Client: The site on this FeoA-like domain-containing protein, associated with ferrous iron transport, combines a strand edge with methionine, tyrosine and leucine side chains set among charged groups. How does a minibinder cover a surface that is both oily and charged?

Target: MTLKEVKVGDTVTVKKLNGQGATKRRIMDMGITKGVEVFVRKVAPLGDPIEVTVRGYELSLRKADAAMIDVD

Starting binder, 90 residues: DNEYTVEIKLRPEVDPGLGERMEEFFPALARTQKEAKRDGLKLTARIGTDPNNDNIIVVILRLERITGSEELFKIFMEKLQAMRRLLLGQ

Computed backbone of the complex, before any changes:
Amino acid sequence: MTLKEVKVGDTVTVKKLNGQGATKRRIMDMGITKGVEVFVRKVAPLGDPIEVTVRGYELSLRKADAAMIDVD
Amino acid sequence: DNEYTVEIKLRPEVDPGLGERMEEFFPALARTQKEAKRDGLKLTARIGTDPNNDNIIVVILRLERITGSEELFKIFMEKLQAMRRLLLGQ
Repeated sequence: MTLKEVKVGDTVTVKKLNGQGATKRRIMDMGITKGVEVFVRKVAPLGDPIEVTVRGYELSLRKADAAMIDVD
Repeated sequence: DNEYTVEIKLRPEVDPGLGERMEEFFPALARTQKEAKRDGLKLTARIGTDPNNDNIIVVILRLERITGSEELFKIFMEKLQAMRRLLLGQ
């Protein structure tokens, strides 16, 4: 299951980051790494962006980036 | 005023050391948020991509004065600037 498929209001844990190069680096730079807990707060009507709470801050993710994040 | 905001724009593609500085930044943010709360302030953060350029990470730090003194508020304003300098590699 990826972060893209997580229901609003659920908290999940990052299992693995897929993807390569600059995209993977950008996601990691924004604080998404293995073992981090992520709360899905809101999804915009078009499915993009996905608003999450992580590490005590709010993070806005593109749907495509969320699809690269495997969660438990 | 009772609010102070710092906006920081980062370009991962041309900043090879950013990942290391972000890993230093996140613990610093958490510590500063905890200290702010004890001192009657509130520090919040928001991170995302620039709506006009997917290659730019935007970090927004917002400091609010709740019950804290004006002097404490000014001290924390400087802490936010220090975190900005950290992220920018300055």

Consultant: The starting design pairs its second strand with the backbone of target E58 and S60, while its first helix lies against target D29, M30 and Y57. Every structure and outcome we discuss is a computed prediction, not a measurement.

Client: Binder I47, on that strand, rests against target M30, Y57 and L59 and makes backbone hydrogen bonds to E58 and S60. What does I47N do?

Consultant: It is expected to reduce affinity sharply. The mutant cannot be placed reliably on the target, probably because a polar amide is a poor substitute for isoleucine in this hydrophobic patch. The starting design remains the incumbent, our best so far.

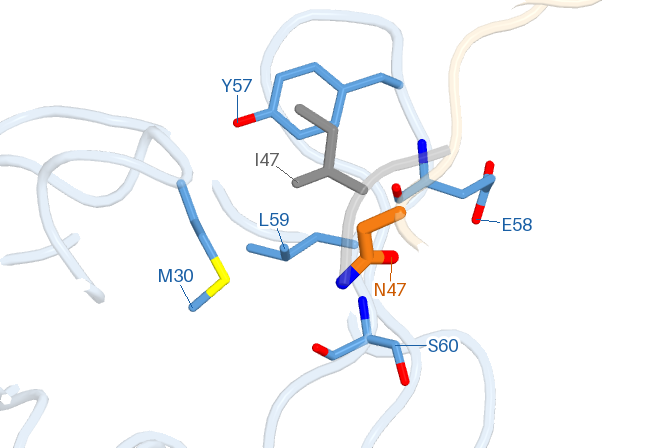
I47N is overlaid on the earlier pose near target M30, Y57 and L59, with the old side chain gray, the new one orange and target residues blue. In every panel, a dashed line is a polar contact in that particular model; a bond that most other predictions lack is treated as absent in the text.

Client: In the first helix, binder F26 contacts target M30, G31, R55 and Y57. What about F26R?

Consultant: The modelled interface improves, and this mutant becomes the incumbent. Arginine still lies against target R55 and Y57, and hydrogen-bonds to Y57 and the D29 backbone. Those bonds plausibly outweigh the repulsion from R55. Elsewhere, binder E13 meets target A22 and binder T49 bonds to target R26, while binder M22 eases away from target D29.

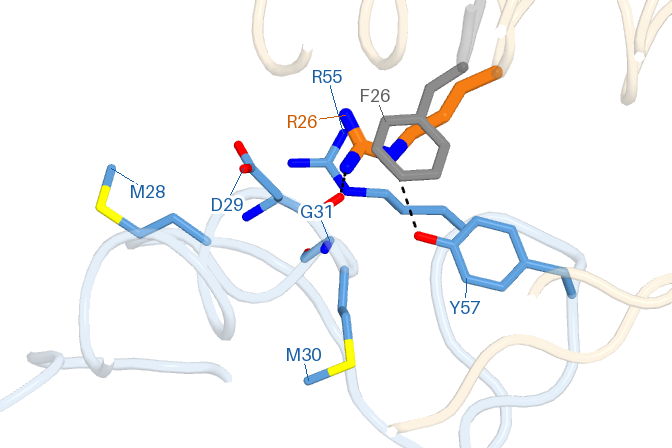
F26R is shown with target D29, M30, R55 and Y57.

Client: Binder M22, in the same helix, now only grazes target D29. How does M22E fare?

Consultant: This mutant is expected to be a much weaker binder and is dropped. No dependable bound arrangement emerges; repulsion between glutamate and target D29 is a likely cause.

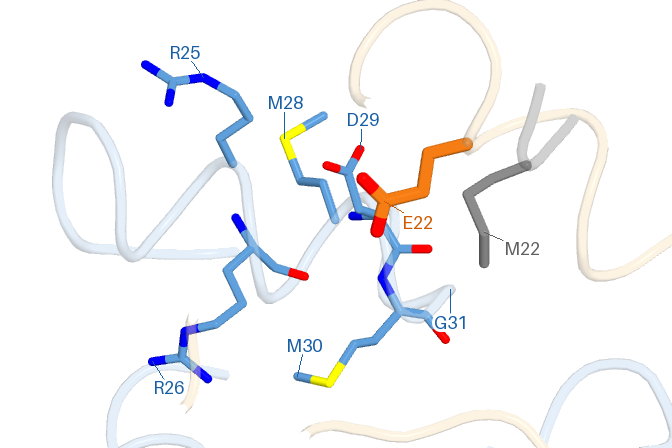
M22E is overlaid on the earlier pose near target R25, R26 and D29.

Client: Binder E71, in the second helix, has no lasting target contact. What happens with E71K?

Consultant: Predicted affinity is about the same, so the incumbent stays. Lysine also makes no stable contact, which may be why the charge reversal matters little.

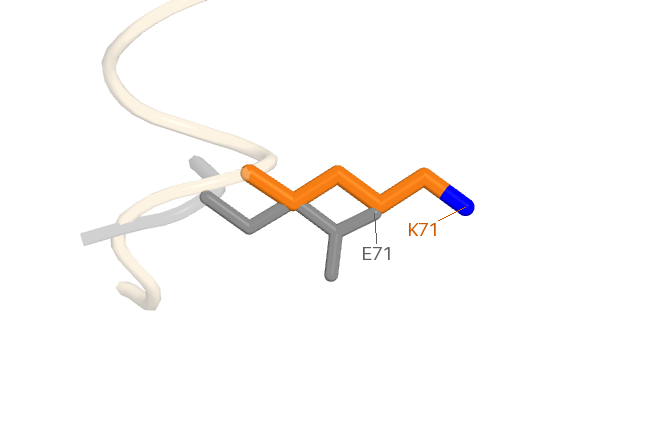
E71K is shown with no target residue close enough to draw.

Client: Binder loop residue P12 brushes target R25 and D29, while binder R26 bonds to target Y57 and the D29 backbone. What about P12Y with R26K?

Consultant: The modelled interface deteriorates, and neither edit is kept. Tyrosine lies against target R25, R26 and D29, bonding to D29 and the R25 backbone. Lysine keeps the bond to the target D29 backbone and the like charge near R55, but loses the Y57 bond and the packing against both R55 and Y57. Binder E13 also leaves target A22. The losses may outweigh the gains, though neither edit is isolated.

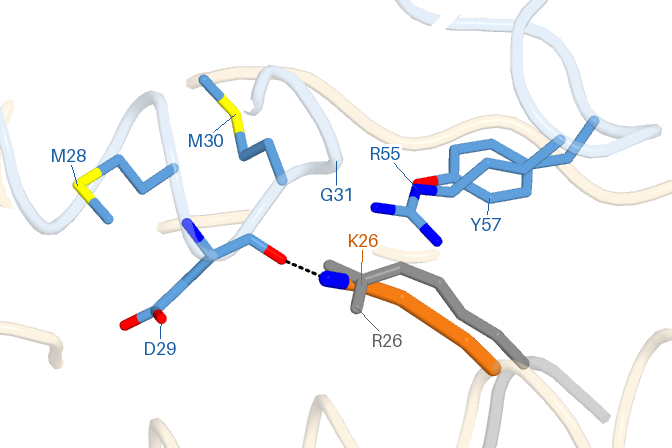
R26K is shown with target D29, R55 and Y57.

Client: Binder G48, on the pairing strand, skims target M30, L59 and S60; binder L86, in the second helix, has no regular target partner. And G48S with L86I?

Consultant: Together they are expected to enhance affinity, and both join the incumbent. Serine only grazes target M30 and S60, and isoleucine makes no lasting contact. The contacts do not explain the gain, and neither edit can take sole credit.

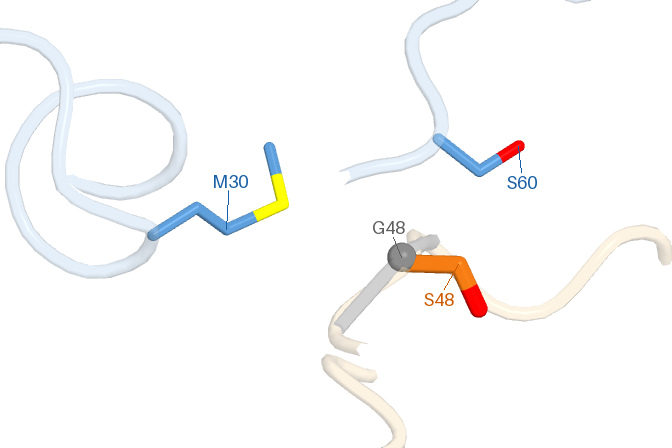
G48S is shown with target M30 and S60.

Client: Binder R11 sits in a loop without stable target contact, and binder R26 still bonds to target D29 and Y57. What do R11M and R26F do together?

Consultant: A weaker binder is expected, so both are discarded. Methionine finds no partner, while phenylalanine regains its original packing without arginine's hydrogen bonds. Binder M22 returns to target D29, and binder E23 forms a salt bridge with target R55. Given the earlier F26R result, losing arginine is the likelier cause.

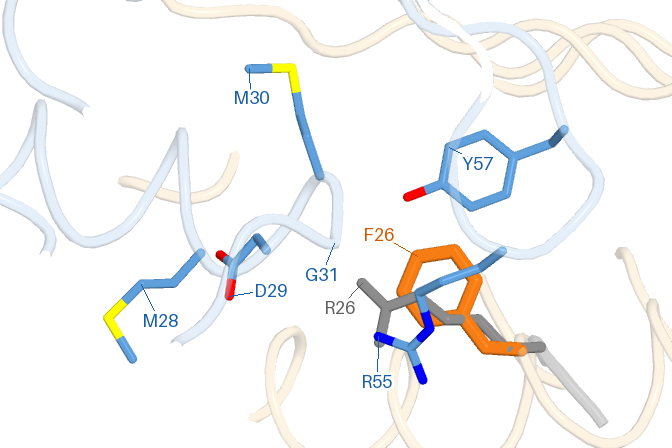
R26F is shown with target M30, G31, R55 and Y57.

Client: Binder T49, on the pairing strand, hydrogen-bonds to target R26 and touches target R62. How about T49E?

Consultant: The edit is expected to reduce affinity, and threonine stays. Glutamate forms salt bridges with both target arginines and contacts M30, but sits near the target's negative D65. Binder D54 also loses its bridge to target R62, so repulsion and competition may cost more than the new pairs provide.

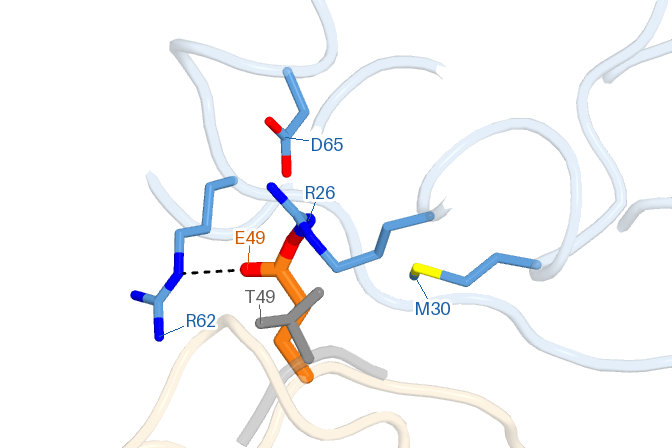
T49E is shown with target R26, M30, R62 and D65.

Client: Binder K34, in the first helix, makes no persistent target contact. What comes of K34R?

Consultant: The modelled interface is essentially unchanged, and the incumbent stands. Arginine keeps the charge and gains no stable partner, so the target probably sees little difference.

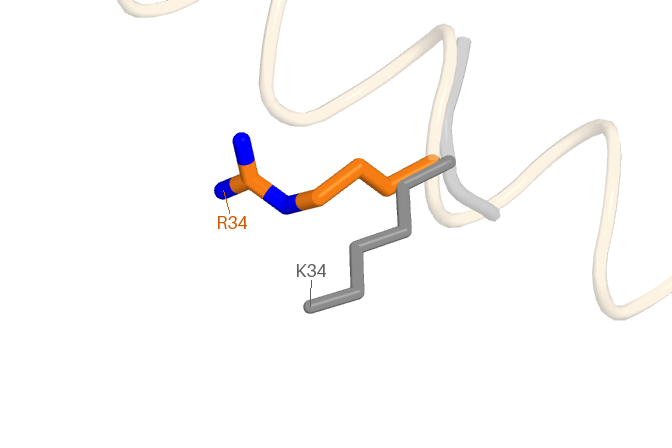
K34R is shown with no target residue close enough to draw.

Client: Binder loop residue D54 forms a salt bridge with target R62 and bonds through its backbone to target R26. What about D54W?

Consultant: This mutant is expected to be a weaker binder and is set aside. The backbone bond survives and tryptophan leans on target R62, but that packing apparently cannot replace the charge pair. Binder E23 gains its bridge to target R55 here too.

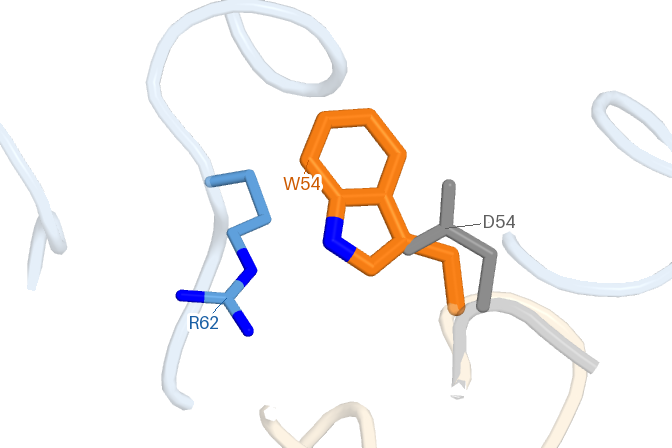
D54W is shown with target R62.

Client: On the pairing strand, binder R46 forms a salt bridge with target E51 and lies against E58. What does R46F do?

Consultant: The modelled interface deteriorates badly, so arginine stays. Phenylalanine still touches target E58 but cannot pair with E51, suggesting that this acidic patch needs a positive partner.

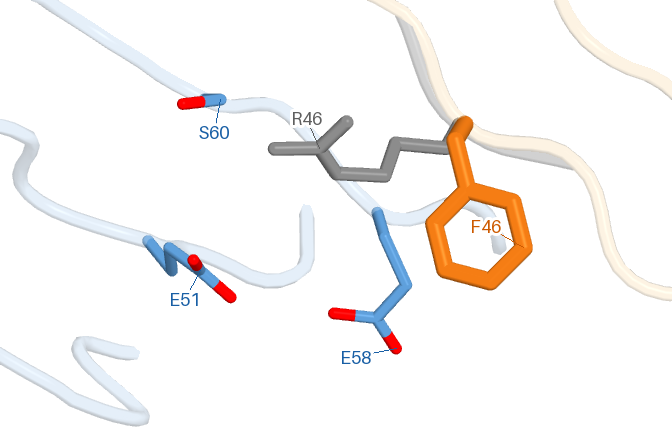
R46F is shown with target E51, E58 and S60.

Client: And R46K, starting from those same contacts with target E51 and E58?

Consultant: Expected affinity holds roughly level, and the incumbent keeps arginine. Lysine preserves both the salt bridge and the packing, which supports the idea that charge matters more here than exact shape.

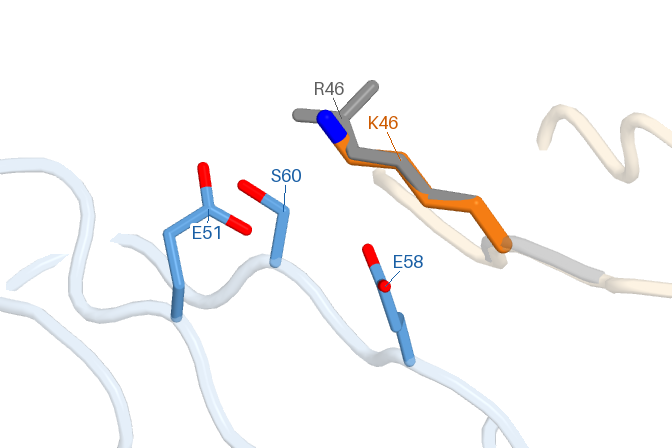
R46K is shown with target E51, E58 and S60.

Client: Back at binder T49, with its bond to target R26 and contact with R62, what about T49W?

Consultant: A far weaker binder is predicted, and the edit is dropped. Tryptophan touches target R62 but loses the bond to target R26. Its large ring probably fits poorly where a small hydroxyl group served.

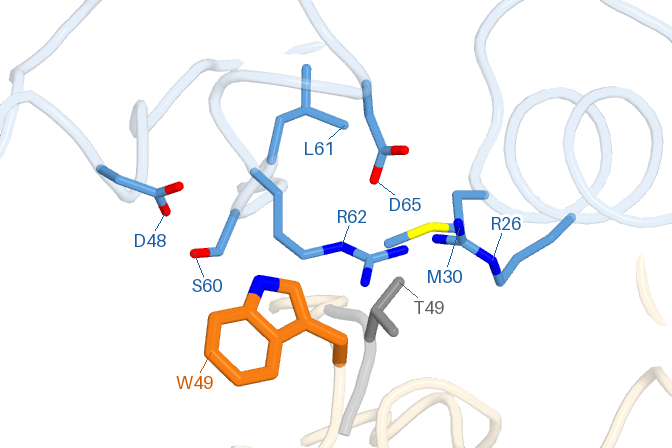
T49W is shown with target R26, M30, R62 and D65.

Client: Suppose R46Y and T49Y come together, replacing the binder's partners for target E51 and R26?

Consultant: They are expected to reduce affinity greatly, and neither is retained. Binder Y46 touches target E58 without bridging to E51. Binder Y49 contacts target R26, M30, L61 and R62 and bonds to D65, while binder D54 loses its backbone bond to target R26. Judging from R46F, the missing charge could be enough, but each edit's share is unknown.

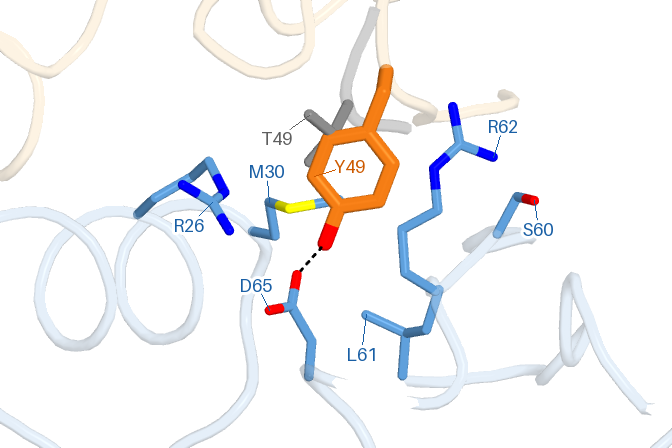
T49Y is shown with target R26, M30, L61, R62 and D65.

Client: Binder A45, also on that strand, pairs backbone to backbone with target E58. How does A45Q fare?

Consultant: The modelled interface deteriorates severely, so alanine remains. Glutamine keeps the backbone bond and reaches target Y57, but binder R26 and L29 both lose their hold on that tyrosine. The longer side chain seems to crowd out its neighbours.

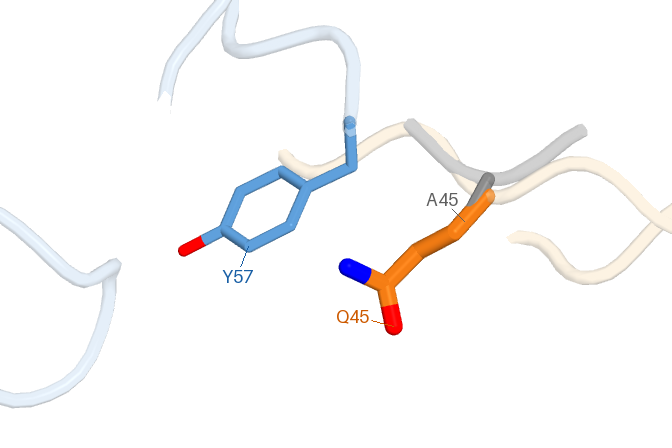
A45Q is shown with target Y57.

Client: Binder P27, in the first helix, has no consistent target contact. What about P27A?

Consultant: This mutant is expected to be a stronger binder and becomes the incumbent. Alanine has no stable contact either, but binder M22 settles against target D29 and binder E23 bridges to target R55. Replacing proline, which interrupts helical hydrogen bonding, may seat the helix better. Both contacts have also appeared in a mutant that fares worse, so they may be only part of the explanation.

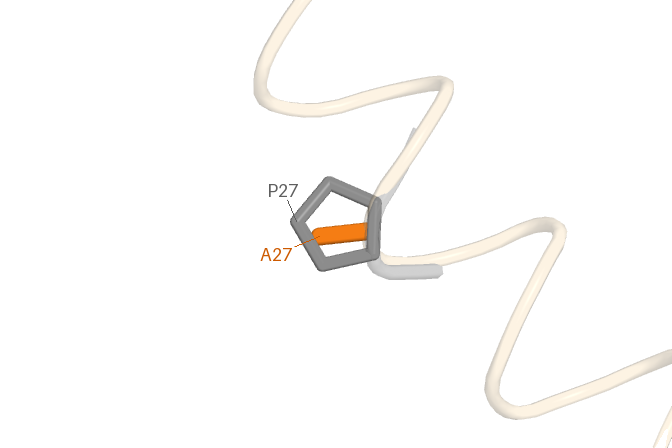
P27A is shown with no target residue close enough to draw.

Client: In that helix, binder M22 now rests on target D29, and binder Q33 bonds to the backbone of target G56. What do M22K and Q33T do?

Consultant: The pair is expected to reduce affinity steeply and is discarded. Lysine forms a salt bridge with target D29, but threonine loses the G56 bond, probably for lack of reach. Binder P12, E13 and E23 also lose their contacts with target R26, A22 and R55, respectively. Either edit, or both, could be responsible.

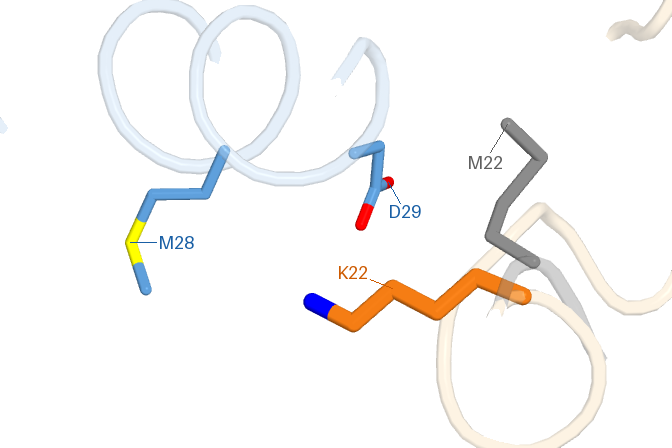
M22K is shown with target M28 and D29.

Client: Binder loop residue E13 lies against target A22. What happens with E13V?

Consultant: Predicted affinity hardly moves, and the incumbent stays. Valine only brushes target A22, and binder P12 slips off target R26, suggesting that these loop contacts contribute little.

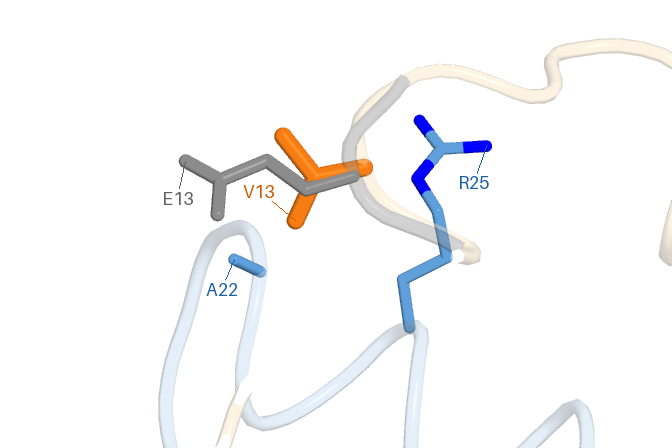
E13V is shown with target A22 and R25.

Client: Which design is best overall?

Consultant: The incumbent carrying F26R, P27A, G48S and L86I. It is expected to be a much stronger binder than the starting design, and its interface is modelled with confidence.

Final binder: DNEYTVEIKLRPEVDPGLGERMEEFRAALARTQKEAKRDGLKLTARISTDPNNDNIIVVILRLERITGSEELFKIFMEKLQAMRRILLGQ

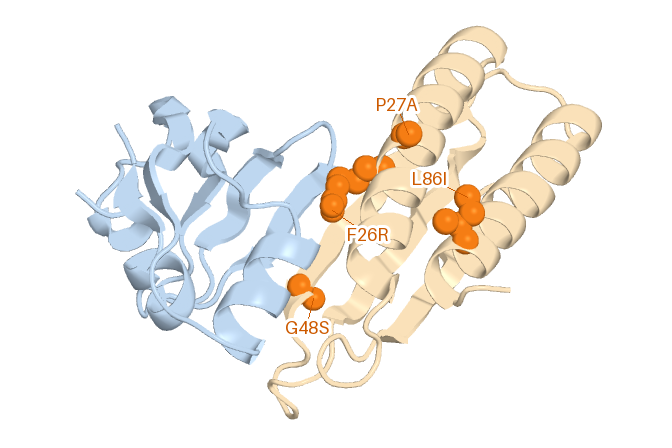
The whole final complex is shown with the target pale blue, the binder pale orange and the side chains that differ from the start as orange spheres.

Client: So what does this target want from a binder?

Consultant: The predictions favor a strand paired with target E58 and S60. Along it, the binder does best with a small residue at 45 that leaves room around target Y57, arginine or lysine at 46 for target E51, and hydrophobic isoleucine at 47 against target M30, Y57 and L59. At binder position 49, compact threonine bonds to target R26, while an acidic residue at binder position 54 pairs with target R62.

In the binder's first helix, they favor arginine at 26, bonding to target Y57 and the D29 backbone, and alanine over proline at 27. Binder M22 and Q33 are worth retaining, as are S48 and I86, although the evidence for each pair is largely joint.

They disfavor asparagine in the hydrophobic patch, glutamate near target D29 or D65, and aromatic rings in place of the binder's polar partners at 46, 49 and 54. Added contacts, even salt bridges, often fail to improve the modelled interface when they displace existing ones.